# Mutating a nanobody against a bacterial sterol carrier protein

The target is a bacterial sterol carrier protein of the SCP-2 family, or possibly one domain of it. The site combines helical surface with loops, including both ends of the chain.

Target sequence: MEAPPLAQIFAEMEKAFQPDAAAGIDAVFQYNISGDSGGDWNITVKDQTCEIKEGQAESPTTTLKVSFEDFVAMLTGEISGMQAWTSGKLKIEGDLMKSQLLERIFVPPDK

Starting nanobody: DVQLVESGGGLVQPGGSLRLSCAASESISSRDNLAWYRQGPGEQRELVAVIRSLNIKSYADSVKGRFTISRDNAKNMVYLLMSNLRPEDTAVYYCNRYKGGPWGQGTQVTVSS

All structures and outcomes here are computed, and none is measured. Numbering runs sequentially along each chain, with no antibody scheme. Every mutation is in the 113-residue nanobody, and each trial is compared with the working design, the best so far.

## Trial 1: S to Y at position 53

Problem: What happens when S53 in CDR2 becomes Y?

Solution: Predicted binding is weaker. The serine only grazes target L75, T76 and P108, and with tyrosine no reliable pose emerges, so contacts cannot explain the loss.

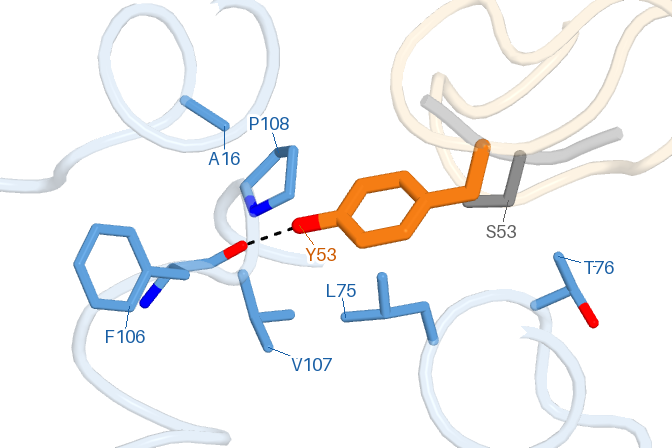
S to Y at position 53 near target L75, T76 and P108, with the old side chain gray, the new one orange and target residues blue. Each close-up shows one of several predicted models, with close polar atoms joined by dashes; only those that persist from model to model count as bonds in the text.

## Trial 2: N to P at position 55

Problem: How does proline fare in place of CDR2's N55?

Solution: The design ranks about the same and is not kept. Either residue just brushes target E12. Among other shifts, binder L54 trades target L75 and P108 for M13.

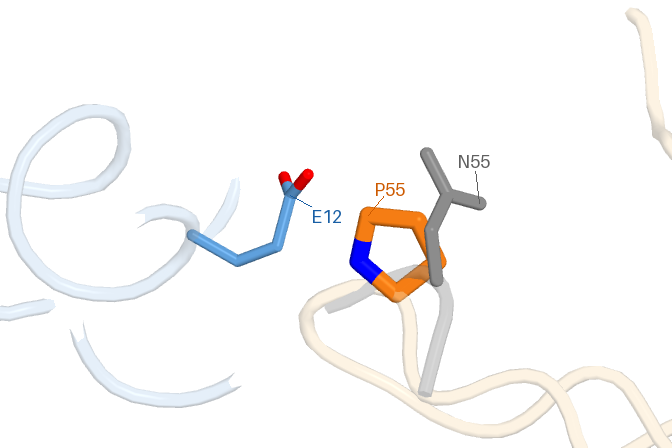
N to P at position 55, with target E12.

## Trial 3: L to N at position 54

Problem: What follows from changing L54 in CDR2 to N?

Solution: The modelled interaction gets much weaker. Leucine rests against target L75 and P108, while asparagine leaves the placement uncertain. A polar amide probably suits this greasy patch poorly.

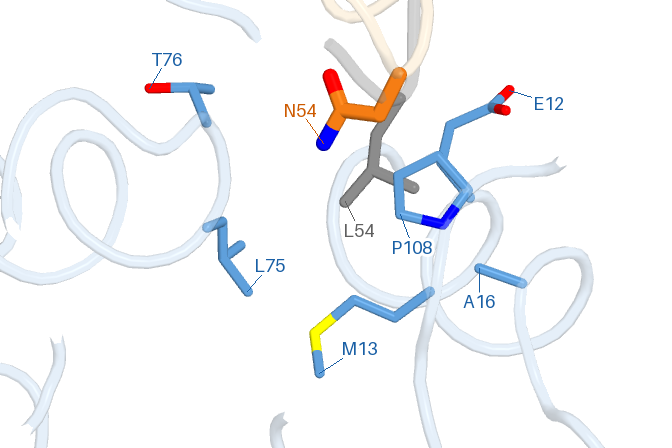
L to N at position 54, overlaid on the earlier pose near target L75 and P108.

## Trial 4: S to Q at position 27

Problem: Does lengthening S27 in CDR1 to Q matter?

Solution: Predicted affinity is essentially unchanged, and the working design stays. Neither side chain touches the target consistently, although binder S30 gains a hydrogen bond to target D110.

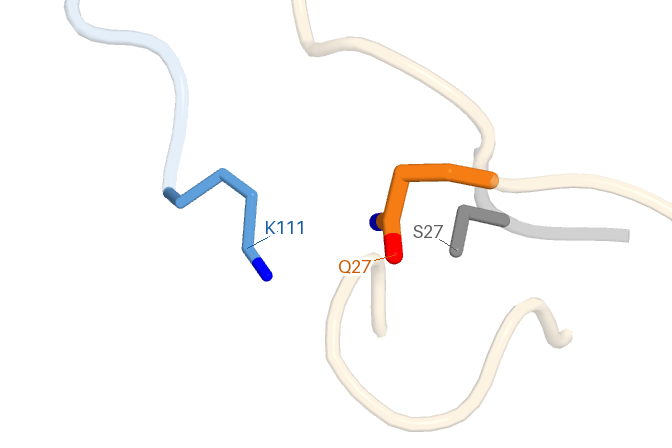
S to Q at position 27, with target K111.

## Trial 5: R to N at position 52, L to F at position 54

Problem: How do N52 and F54 fare together in CDR2?

Solution: The pair ranks far lower, with no dependable pose. Arginine lies against target T76 and forms a salt bridge with E78, which neutral asparagine cannot reproduce. This trial alone cannot separate the two mutations.

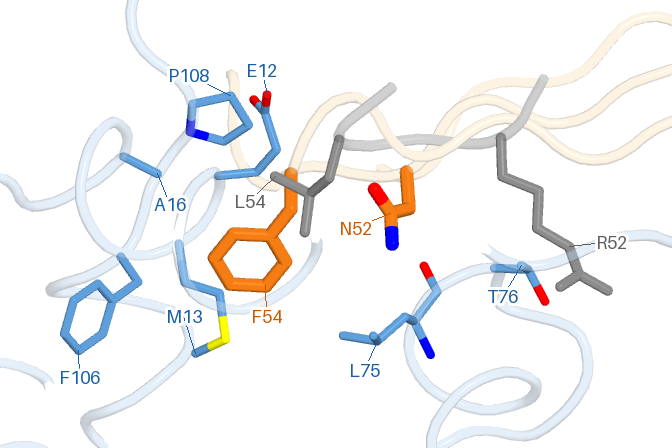
R to N at position 52 and L to F at position 54, near target L75, T76 and P108.

## Trial 6: S to P at position 30, N to K at position 33

Problem: What if CDR1 takes both P30 and K33?

Solution: Predicted binding is much weaker, and the pose is unresolved. Binder S30 and N33 hydrogen-bond to the target backbone at P109 and T76, respectively. Proline lacks a donor and lysine is much longer, so either could be responsible.

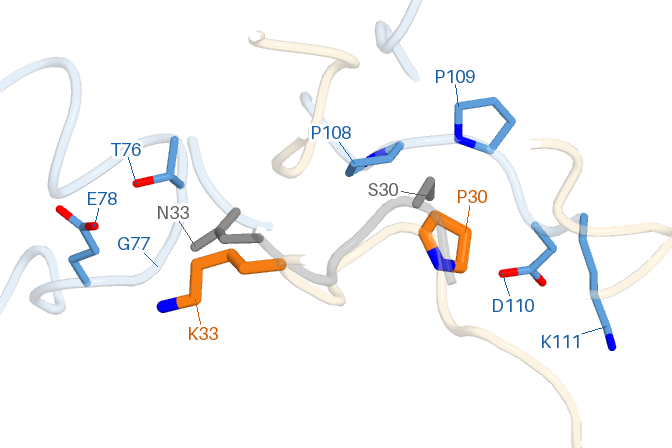
S to P at position 30 and N to K at position 33, near target T76 and P109.

## Trial 7: R to H at position 52, S to E at position 53

Problem: What comes of pairing H52 with E53?

Solution: Predicted affinity is far lower, with no trustworthy pose. The arginine that pairs with target E78 disappears, and an acid replaces the lightly touching serine. Both changes may disfavor an acidic neighbor, but neither is tested alone.

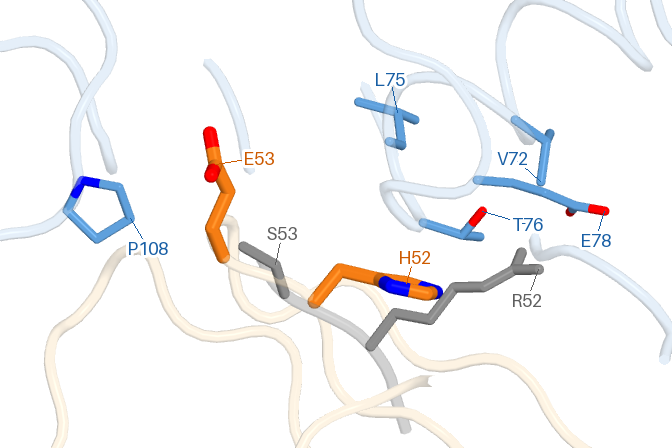
R to H at position 52 and S to E at position 53, near target T76 and E78.

## Trial 8: L to S at position 54

Problem: How does the design respond to serine replacing L54?

Solution: It ranks much lower and has no settled pose. Serine is probably too small and polar to replace leucine against target L75 and P108.

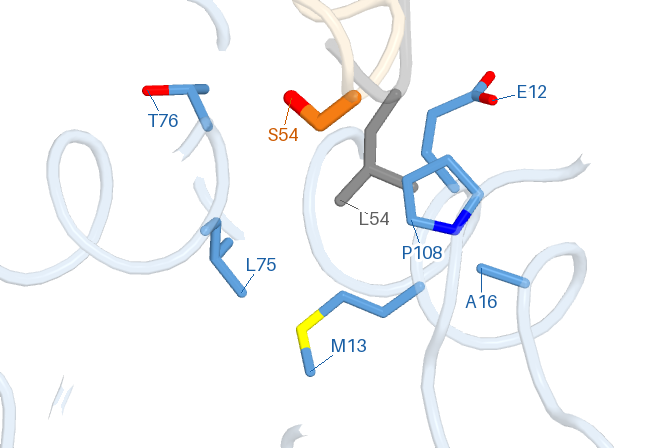
L to S at position 54, overlaid on the earlier pose near target L75 and P108.

## Trial 9: L to F at position 54

Problem: What does F54 do on its own?

Solution: The modelled interaction gets much stronger, and this becomes the working design. Phenylalanine keeps leucine's contacts with target L75 and P108 and adds M13, A16 and F106, apparently filling a hydrophobic pocket. Binder D61 also no longer sits near the like-charged target E2. The loss in trial 5 now points to removing R52.

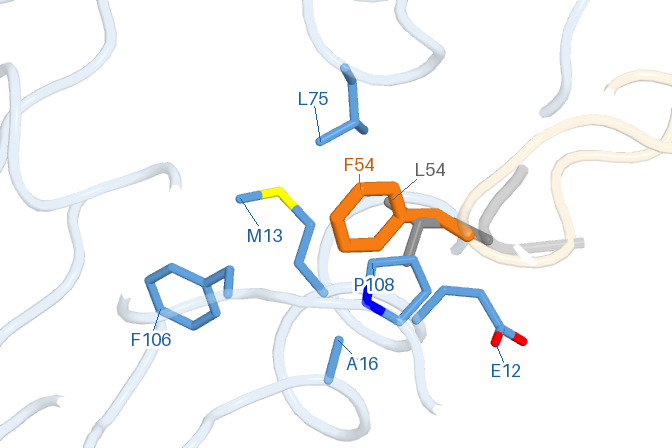
L to F at position 54, among target M13, A16, L75, F106 and P108.

## Trial 10: S to Y at position 53

Problem: With F54 present, what happens when S53 becomes Y?

Solution: Predicted binding is stronger, and Y53 is carried forward. Serine here touches target T76, while the ring also covers P108, though binder S30 loses contacts with target P108 and D110. Given trial 1, the benefit seems to depend on F54 anchoring the loop.

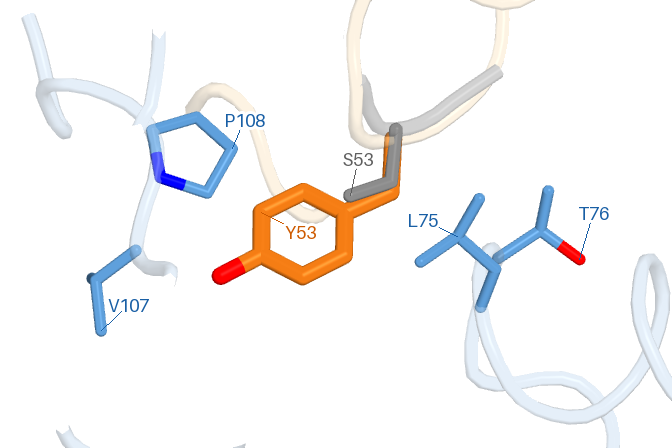
S to Y at position 53, near target T76 and P108.

## Trial 11: S to K at position 58

Problem: How does lysine fare in place of CDR2's S58?

Solution: Predicted affinity is much lower, and no clear pose remains. Serine nestles against target M1 and hydrogen-bonds to the E2 backbone. Lysine may be too long for that arrangement, despite the nearby acid.

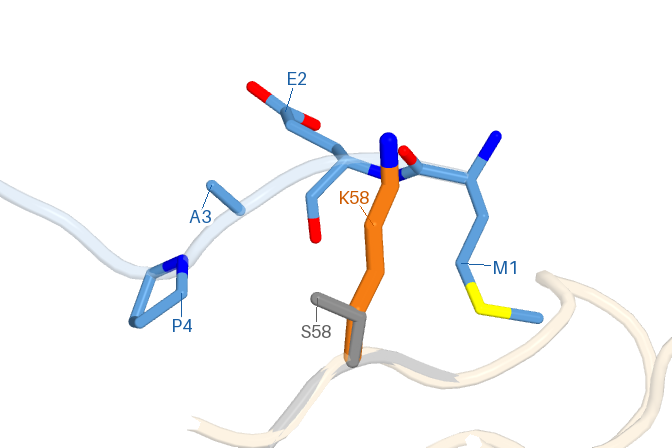
S to K at position 58, overlaid on the earlier pose near target M1 and E2.

## Trial 12: F to Y at position 54

Problem: What does adding a hydroxyl to F54 do?

Solution: The design ranks lower. Tyrosine retains the ring's packing and adds a hydrogen bond to the backbone of target F106. That bond may not repay the cost of burying a polar group.

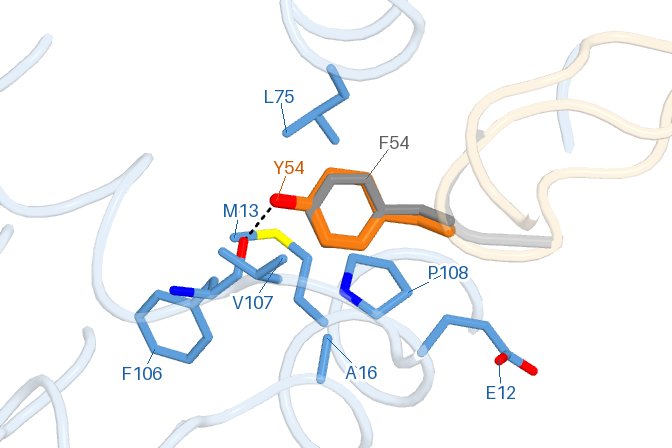
F to Y at position 54, among target M13, L75 and F106.

## Trial 13: S to D at position 29

Problem: What happens when S29 in CDR1 becomes acidic D?

Solution: Predicted binding holds about level, so S29 stays. Serine skims target D110, whereas aspartate presses against it. The added contact and the charge repulsion may cancel.

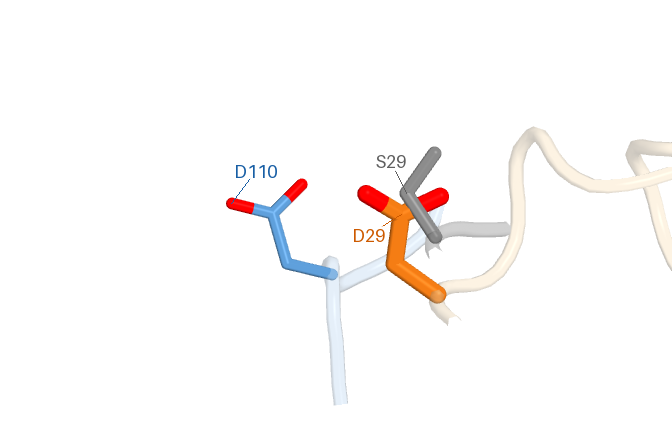
S to D at position 29, with target D110.

## Trial 14: I to E at position 56, K to Y at position 57

Problem: How do E56 and Y57 perform together in CDR2?

Solution: The modelled interaction gets far weaker, without a credible pose. Binder I56 contacts target P4, L75 and T76, while K57 hardly reaches P4. Putting charge on that largely nonpolar surface is the likelier cause, though it is not isolated.

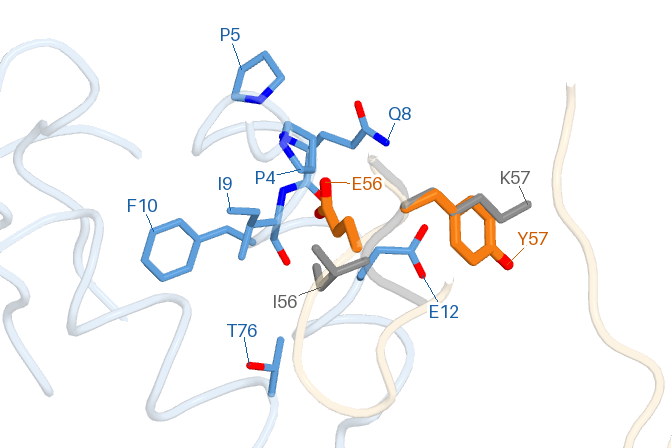
I to E at position 56 and K to Y at position 57, overlaid on the earlier pose near target P4 and T76.

## Trial 15: V to A at position 50, F to S at position 54

Problem: What if CDR2 carries the smaller A50 and S54?

Solution: This variant ranks far lower and cannot be placed reliably. Valine lies against target M1, and phenylalanine fills the pocket. Trial 8 suggests S54 could suffice for the loss, leaving the effect of A50 unknown.

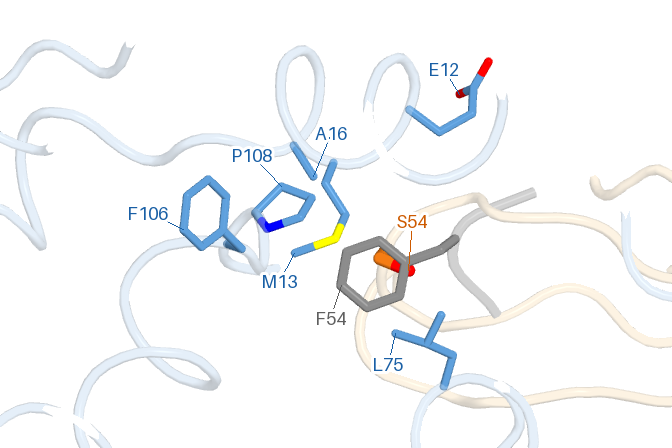
F to S at position 54, near target M13, L75 and F106.

## Trial 16: Y to F at position 53

Problem: What does removing the hydroxyl from Y53 do?

Solution: Predicted affinity is much lower. Both rings lie on target T76 and P108, and CDR1 even gains hydrogen bonds, so the contacts do not explain the drop.

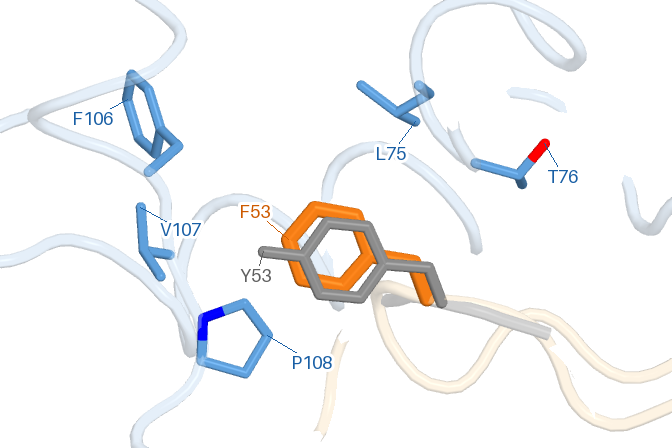
Y to F at position 53, near target T76 and P108.

## Trial 17: S to V at position 58

Problem: How does valine compare with serine at position 58?

Solution: Predicted binding is far weaker. Valine touches target M1 and E2 but loses the hydrogen bond to the E2 backbone. Together with trial 11, this suggests a need for a short hydrogen-bonding side chain.

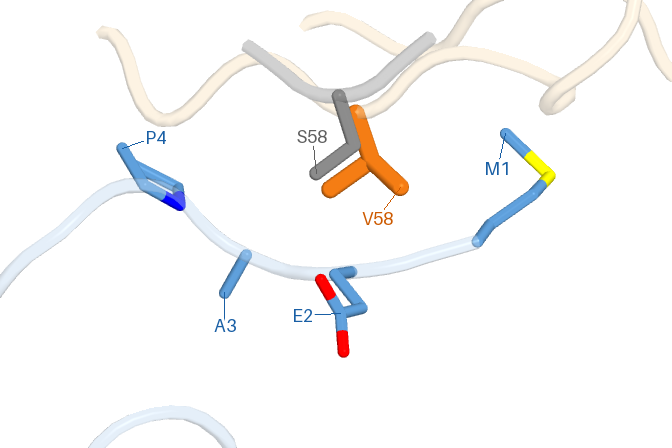
S to V at position 58, with target M1 and E2.

## Trial 18: S to T at position 29, K to I at position 57

Problem: What comes of combining T29 in CDR1 with I57 in CDR2?

Solution: The modelled interaction gets stronger, and both mutations join the working design. Threonine sits against target D110, which serine only skims, while isoleucine, like lysine, scarcely meets target P4. Binder N55 gains a hydrogen bond to target E12, and K99 in CDR3 a salt bridge with target E78. Neither mutation can be credited alone.

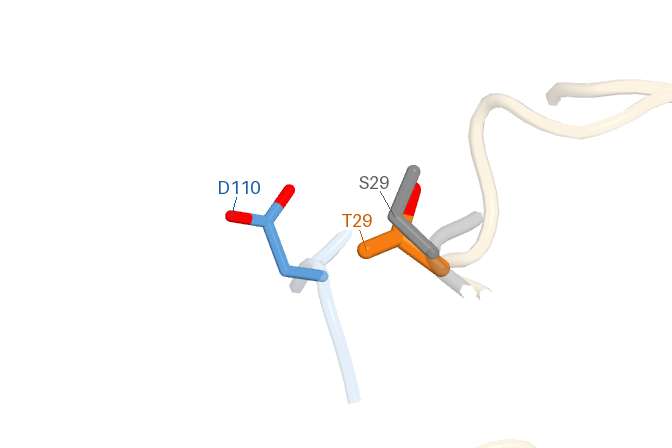
S to T at position 29, with target D110.

## Trial 19: F to L at position 54

Problem: What happens if position 54 now returns to leucine?

Solution: The design ranks much lower. Leucine touches target E12, M13 and L75 but gives up A16, F106 and P108, and several CDR1 contacts vanish. The pocket still appears to need the larger ring.

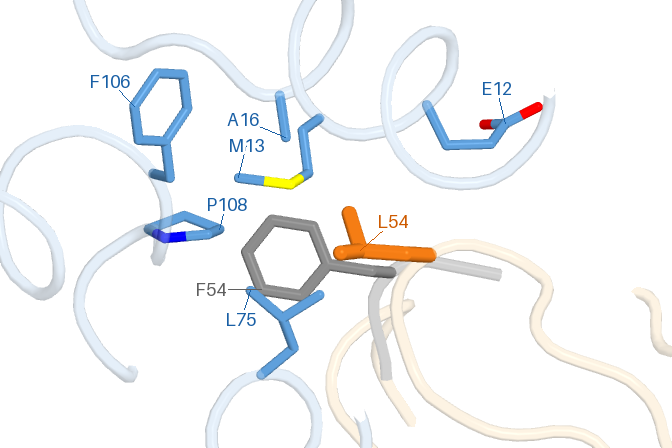
F to L at position 54, among target M13, A16, L75, F106 and P108.

## The final design

The best design comes from trial 18 and carries T29, Y53, F54 and I57. Its modelled interface is confident, and its predicted binding is far stronger than the starting nanobody's.

Final sequence: DVQLVESGGGLVQPGGSLRLSCAASESITSRDNLAWYRQGPGEQRELVAVIRYFNIISYADSVKGRFTISRDNAKNMVYLLMSNLRPEDTAVYYCNRYKGGPWGQGTQVTVSS

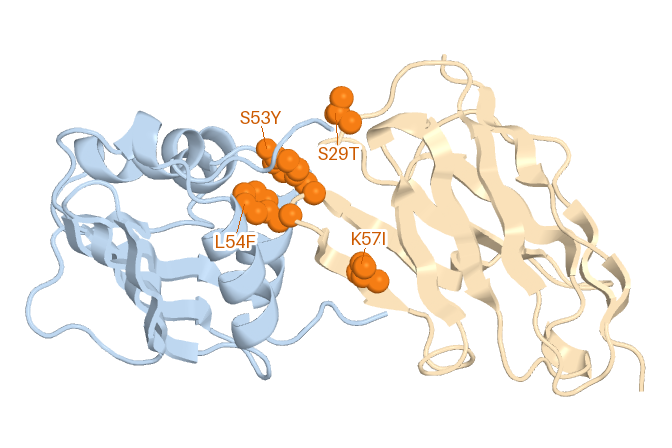
The final complex, with the target pale blue, the binder pale orange and side chains that differ from the start as orange spheres.

## What this target wants

The predictions favor an interface centered on CDR2, with phenylalanine at position 54 in the pocket formed by target M13, A16, L75, F106 and P108. With that anchor present, they favor tyrosine at position 53 over target T76 and P108. Binder R52 supplies positive charge for target E78, nonpolar I56 covers target P4 and I9, and small S58 bonds to the target's E2 backbone. Binder S30 and N33 add backbone-directed hydrogen bonds, though they, like R52 and I56, are only mutated in pairs. T29 and I57 are favored together.

The predictions argue against smaller or more polar residues at position 54, phenylalanine at 53, and lysine or valine at 58. Removing R52 or making position 56 acidic also looks risky.